# Substitutions in a minibinder against a Peptoniphilus Fur family regulator

The target is a Fur family transcriptional regulator from Peptoniphilus.

Target sequence: MEELLIEHGLRSTKARMEVLDILKSSSVPLSADELILKINREVVSGSSVYRILSELERAGLLKKTLRQNGLRYYTIYDSHEHYIVCSNCGKIVPIAHCPISPYEDGIAQNTGFKVTGHTLELQGICPDCQG

Starting binder sequence: PSVAELERTVDRLEPEFARIYNDAIARIDGSDDAAEIYRIANDADDEADGYLFAHFQGVIENGSPEAFALFERLVEFQVDLTFALDRQVNRQLA

All structures and effects described here come from modelling, and none has been checked by experiment.

## 1. F71->Q

F71->Q reduces predicted binding relative to the parent, the best design so far, which here is the starting binder. F71 lies in the binder's third helix and packs against target Y50. With glutamine there, the complex cannot be modelled with confidence. A flexible, polar side chain is probably a poor replacement for a phenyl ring against this tyrosine.

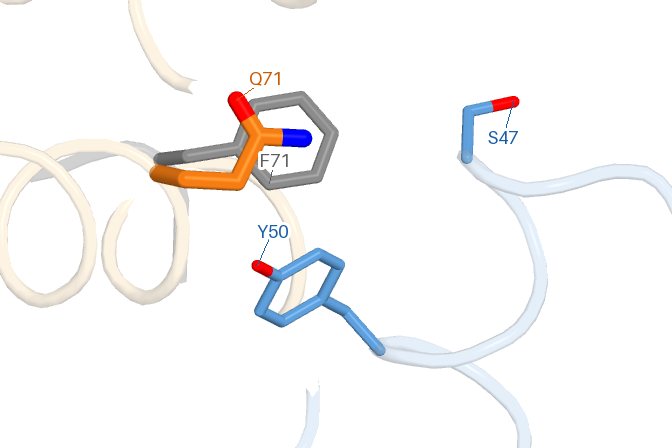
F71->Q is shown near target S47 and Y50, with the old side chain in gray, the new one in orange and target residues in blue. The close-ups each come from a single predicted structure, whose polar contacts are dashed; a bond that most other predictions lack is treated as absent in the text.

## 2. T82->I

Predicted binding is reduced by T82->I. In the parent, T82 of helix 3 hydrogen-bonds to target R51 and E55 and also rests against E55. The mutant has no reliable docked position. Isoleucine lacks the hydroxyl, so the likely cost is lost hydrogen bonding between charged target side chains.

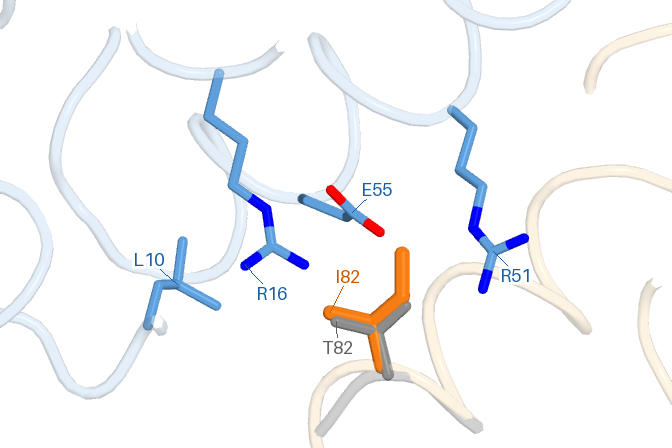
T82->I is shown with target L10, R16, R51 and E55, with the mutant laid onto the parent's pose.

## 3. A18->S + T82->V

The A18->S + T82->V mutant also has reduced predicted binding, and its placement on the target is uncertain. Binder A18, in helix 1, has no persistent target contact. Valine is close to threonine in shape but cannot reproduce its hydrogen bonds to target R51 and E55. This fits a need for the hydroxyl at position 82, although an effect of A18->S cannot be excluded.

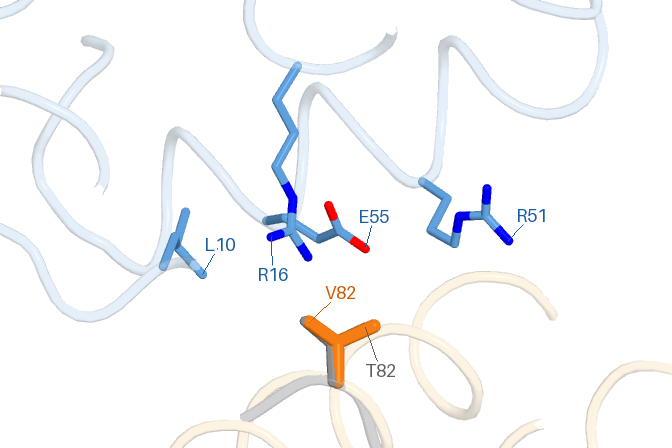
T82->V is shown with target L10, R16, R51 and E55.

## 4. D86->E

D86->E improves predicted binding, and this mutant becomes the parent. D86, late in helix 3, packs against target R11 and forms salt bridges with R11 and R16. Glutamate keeps the interactions with R11 but not the bridge to R16, so the contacts alone do not explain the gain. Its extra methylene may let the carboxylate meet R11 in a more comfortable geometry.

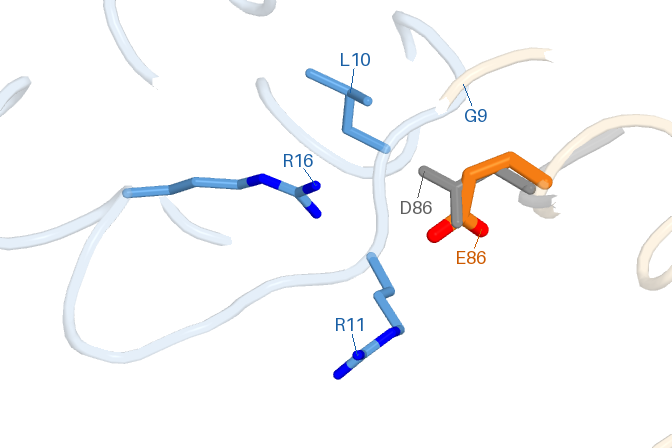
D86->E is shown with target G9, L10, R11 and R16.

## 5. N42->D + F53->Y

With N42->D + F53->Y, predicted binding is improved again, and both substitutions are carried forward. The two positions lie in helix 2, and neither touches the target consistently before or after the change. The pair adds a negative charge and a hydroxyl, but the contacts offer no explanation, and neither substitution can be credited separately.

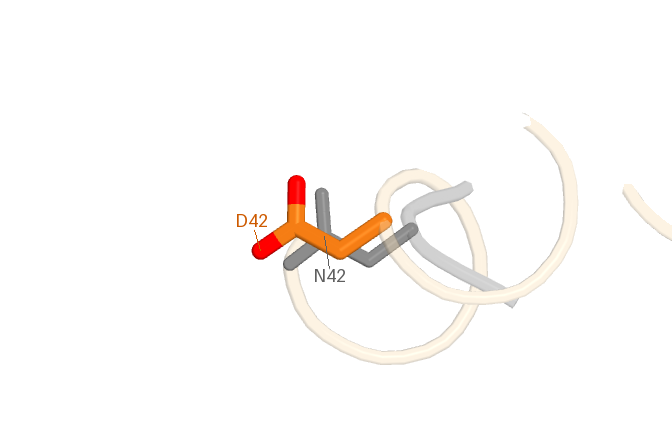
N42->D is shown with no target residue close enough to be drawn.

## 6. F83->Q

F83->Q greatly reduces predicted binding. F83 of helix 3 lies against target L10, E55, R58 and A59, where leucine, alanine and the aliphatic stems of the charged residues offer a nonpolar surface. The glutamine mutant yields no dependable model of the complex, which suggests that the ring is a major anchor.

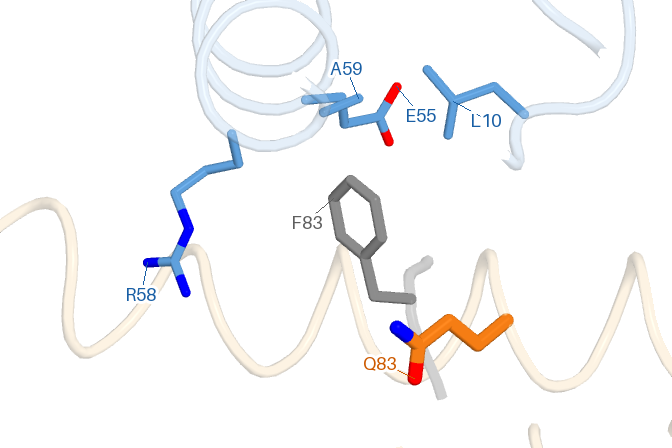
F83->Q is shown with target L10, E55, R58 and A59.

## 7. V75->A

For V75->A, predicted binding is reduced. V75, in the middle of helix 3, packs against target Y50 and R51, whereas alanine only grazes R51. New contacts appear between binder F71 and target S47 and between binder V79 and target R51, but they apparently do not make up for the missing methyl groups.

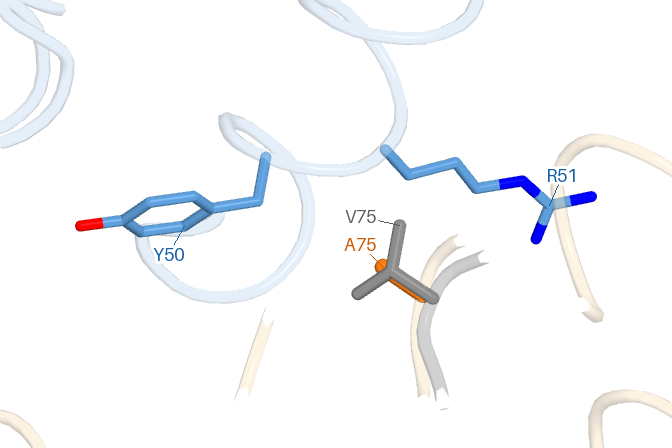
V75->A is shown with target Y50 and R51.

## 8. F56->H

F56->H lowers predicted binding. From helix 2, F56 covers target G46, S47 and Y50. Histidine still meets S47 and Y50 but loses G46. The smaller, more polar ring probably covers this surface less well.

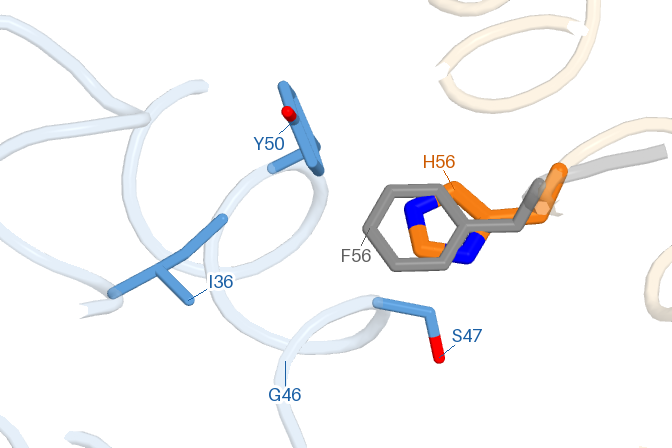
F56->H is shown with target I36, G46, S47 and Y50.

## 9. E72->R + F83->A

Predicted binding is sharply reduced by E72->R + F83->A, and the binder no longer finds a well-defined position. In the parent, binder E72 of helix 3 forms a salt bridge with target R72. The first substitution replaces that pairing with like charges, while the second removes the ring that lies on target L10, E55, R58 and A59. Either could be damaging, and their shares are not resolved.

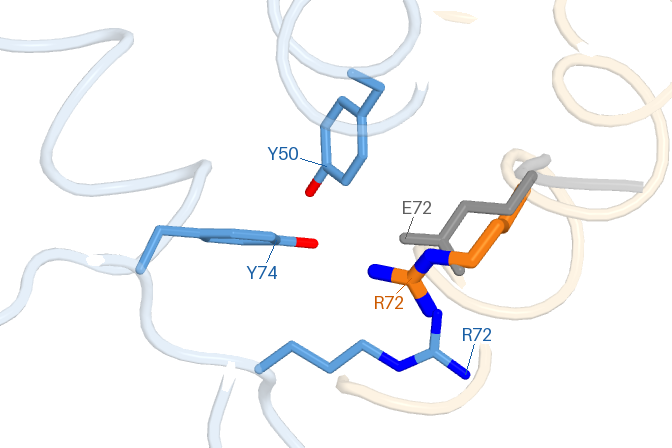
Binder E72->R is shown with target Y50, R72 and Y74.

## 10. Q78->D + F83->H

Q78->D + F83->H causes a large reduction in predicted binding, with no trustworthy pose. Q78 of helix 3 packs against target R51. Aspartate offers a complementary charge but a shorter reach, and histidine puts a polar ring on the nonpolar patch used by binder F83. The result fits the sensitivity of position 83 without establishing which substitution is responsible.

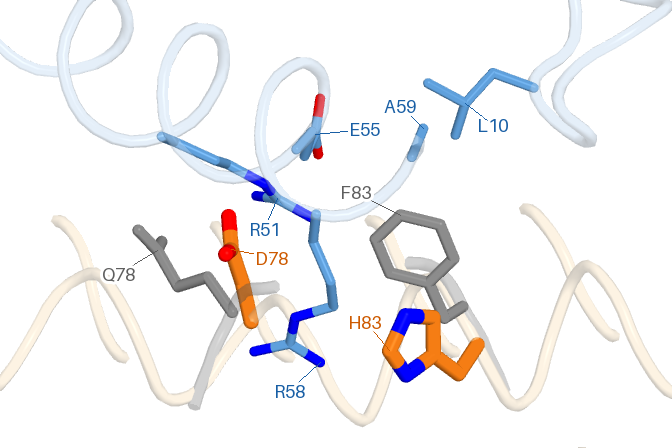
Q78->D + F83->H is shown with target L10, R51, E55, R58 and A59, with the mutant laid onto the parent's pose.

## 11. F71->V

Predicted binding is reduced in the F71->V mutant. Valine does not maintain the contact that F71 makes with target Y50. Binder F56 also loses its packing on target G46, S47 and Y50, although binder I60 picks up S47. Hydrophobicity alone thus seems insufficient at position 71, where the ring may also support the neighbouring packing.

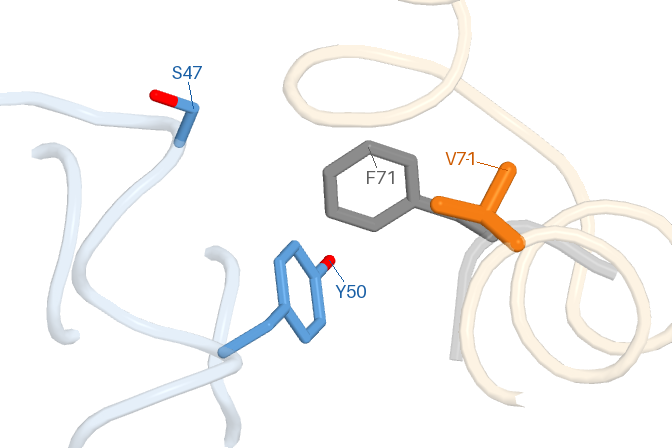
F71->V is shown with target S47 and Y50.

## 12. Q78->N

Q78->N reduces predicted binding substantially. Asparagine keeps the amide and is only a methylene shorter, yet the parent's packing of Q78 against target R51 gives way to a complex too uncertain to interpret. Length appears to matter here, which would also fit the aspartate in mutant 10.

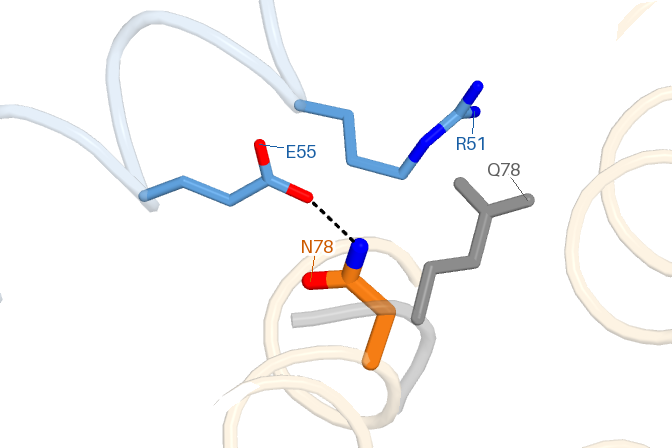
Q78->N is shown with target R51 and E55.

## 13. F83->L + E86->D

The combination F83->L + E86->D leaves predicted binding much reduced and the docking unresolved. In the current parent, E86 packs against target L10 and R11 and forms a salt bridge with R11, while F83 covers the adjoining patch that includes L10. Aspartate reverses the gain of mutant 4, and leucine, though nonpolar, lacks a broad flat face. Both may contribute.

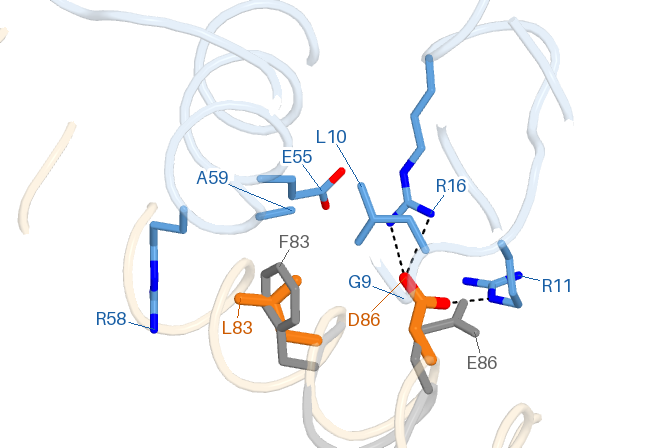
F83->L + E86->D is shown with target G9, L10, R11, R16, E55, R58 and A59.

## 14. V75->P

With V75->P, predicted binding falls steeply. The parent's valine sits against target Y50 and R51, but no credible pose emerges for the mutant. Proline lacks a backbone amide hydrogen and probably distorts helix 3, which carries most of the interface, in addition to changing the local packing.

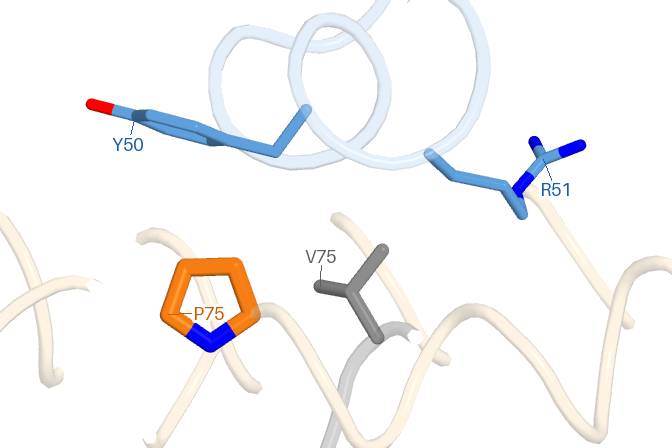
V75->P is shown with target Y50 and R51.

## 15. P65->L

P65->L greatly improves predicted binding and is kept in the new parent. P65, at the start of helix 3, touches target G70 and L71, whereas leucine makes no lasting target contact. Elsewhere, binder A41 gains packing and a backbone hydrogen bond with target R11, and binder D42, introduced in mutant 5, gains a salt bridge to the same arginine. Binder D45 loses its bridge to target R51, and binder F56 leaves target G46 and S47.

The benefit therefore appears indirect. Replacing the proline may alter the start of helix 3 and let the binder settle with helix 2 against target R11.

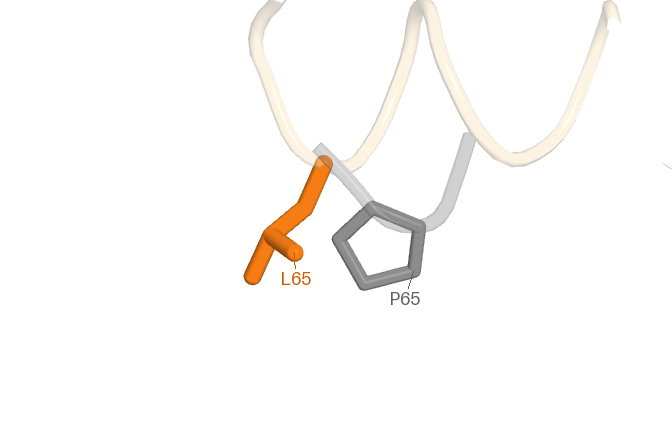
P65->L is shown with the old binder laid onto the new pose and no target residue close enough to be drawn.

## 16. Y38->F + E86->D

Y38->F + E86->D strongly reduces predicted binding, leaving no convincing arrangement of the chains. In the new parent, Y38 of helix 2 packs against target R11. Binder E86 lies on target L10 and R11, hydrogen-bonds to the R11 backbone and forms salt bridges with R11 and R16. Aspartate may be too short to sustain this network, but the loss of the tyrosine hydroxyl could also matter.

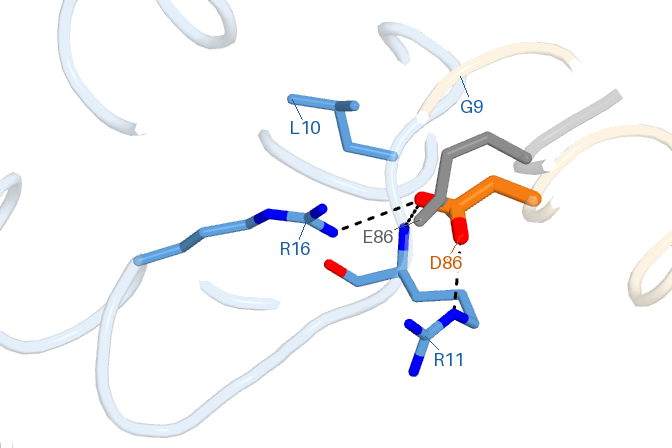
E86->D is shown with target G9, L10, R11 and R16.

## 17. D49->L + V79->A

Predicted binding is heavily reduced for D49->L + V79->A, and the pose becomes unreliable. D49 of helix 2 hydrogen-bonds to target S48 and forms a salt bridge with target R51, neither of which a leucine side chain can do. V79 of helix 3 sits among target R51, S54, E55 and R58, where alanine would fill less space. The polar and packing losses cannot be separated.

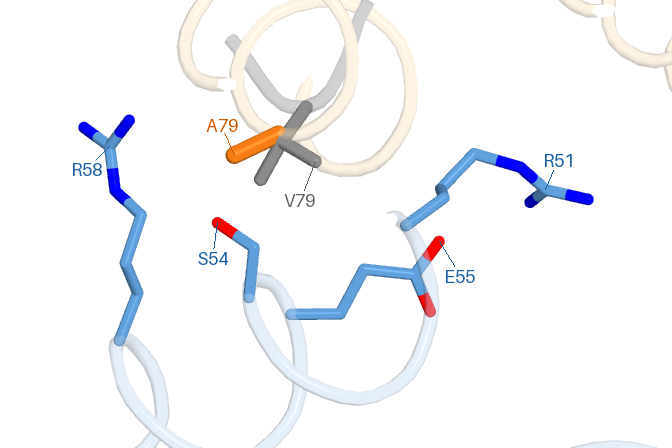
V79->A is shown with target R51, S54, E55 and R58.

## 18. F71->L

F71->L produces a large drop in predicted binding. F71 now packs against target S47 and Y50, and leucine retains only Y50. Binder A41 and D42 lose their interactions with target R11, while target R51 gains a salt bridge from binder D45 and hydrogen bonds from binder T82 and the Q78 backbone. This partly undoes the rearrangement in mutant 15. As with glutamine and valine, the inference is that the aromatic ring helps seat the binder.

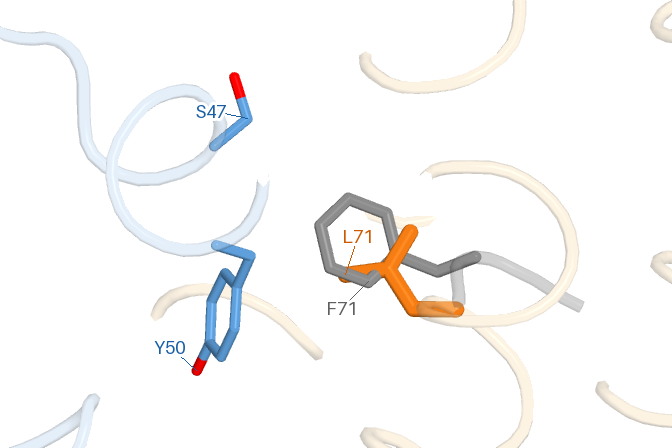
F71->L is shown with target S47 and Y50.

## 19. A41->D + D80->W

The A41->D + D80->W mutant has markedly reduced predicted binding. At position 41 in helix 2, aspartate forms a salt bridge with target R11 in place of alanine's packing and backbone hydrogen bond. At position 80 in helix 3, tryptophan gives up the salt bridge to target R58 and only brushes that residue.

Binder D45 also switches from target R11 to R51, coming close to the like-charged target E55, and binder Y53 and Q57 lose their hydrogen bonds with target S47. The new charge pairs evidently do not compensate, though neither substitution is tested alone.

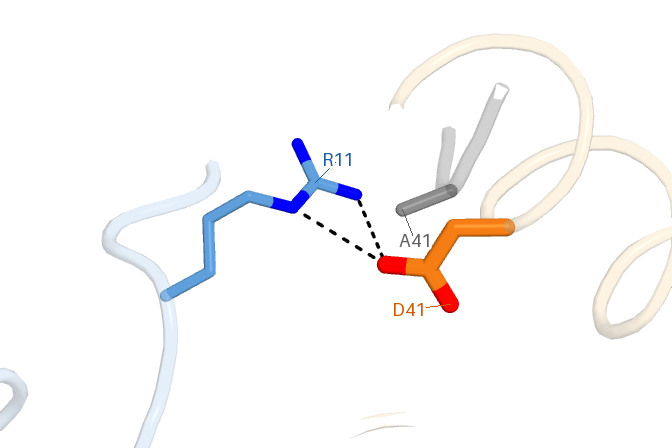
A41->D is shown with target R11.

## Final design

The best design overall is mutant 15, which carries N42->D + F53->Y + P65->L + D86->E. Its predicted binding is greatly improved over the starting binder, and its interface is modelled with confidence.

Final binder sequence: PSVAELERTVDRLEPEFARIYNDAIARIDGSDDAAEIYRIADDADDEADGYLYAHFQGVIENGSLEAFALFERLVEFQVDLTFALERQVNRQLA

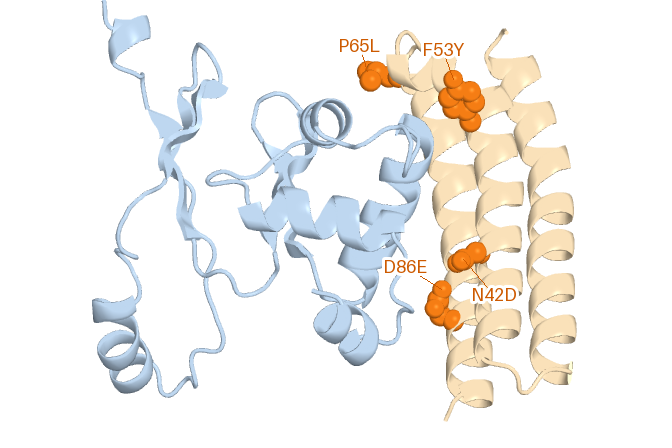
The final complex is shown with the target in pale blue, the binder in pale orange and the side chains that differ from the start as orange spheres.

## What the target wants from a binder

The predictions favor a helix with nonpolar contacts along its length and acidic residues around them. The best-supported anchors are binder F83, on the patch formed by target L10, E55, R58 and A59, and binder F71, on target S47 and Y50. Both appear to need phenylalanine's large nonpolar ring. Between them, the models prefer valine at 75 and the reach of glutamine at 78, both against target R51, and threonine at 82 for its hydrogen bond to target E55. Binder V79 adds packing, although it is not tested alone.

The target's arginines are met by carboxylates. Binder E86, favored over aspartate, pairs with target R11 and R16. Binder D42 and D45 also pair with R11, D49 with R51, E76 and D80 with R58, and E72 with target R72, though the individual value of these pairs is not established. Leucine is favored over proline at binder position 65, apparently because it lets helix 2 engage target R11.

The predictions argue against smaller or polar replacements for the binder's phenylalanine anchors, shorter side chains at 75, 78 and 86, nonpolar residues at 82 and proline within helix 3. Above all, they favor preserving the overall pose, since new local contacts need not repay those lost when the binder shifts.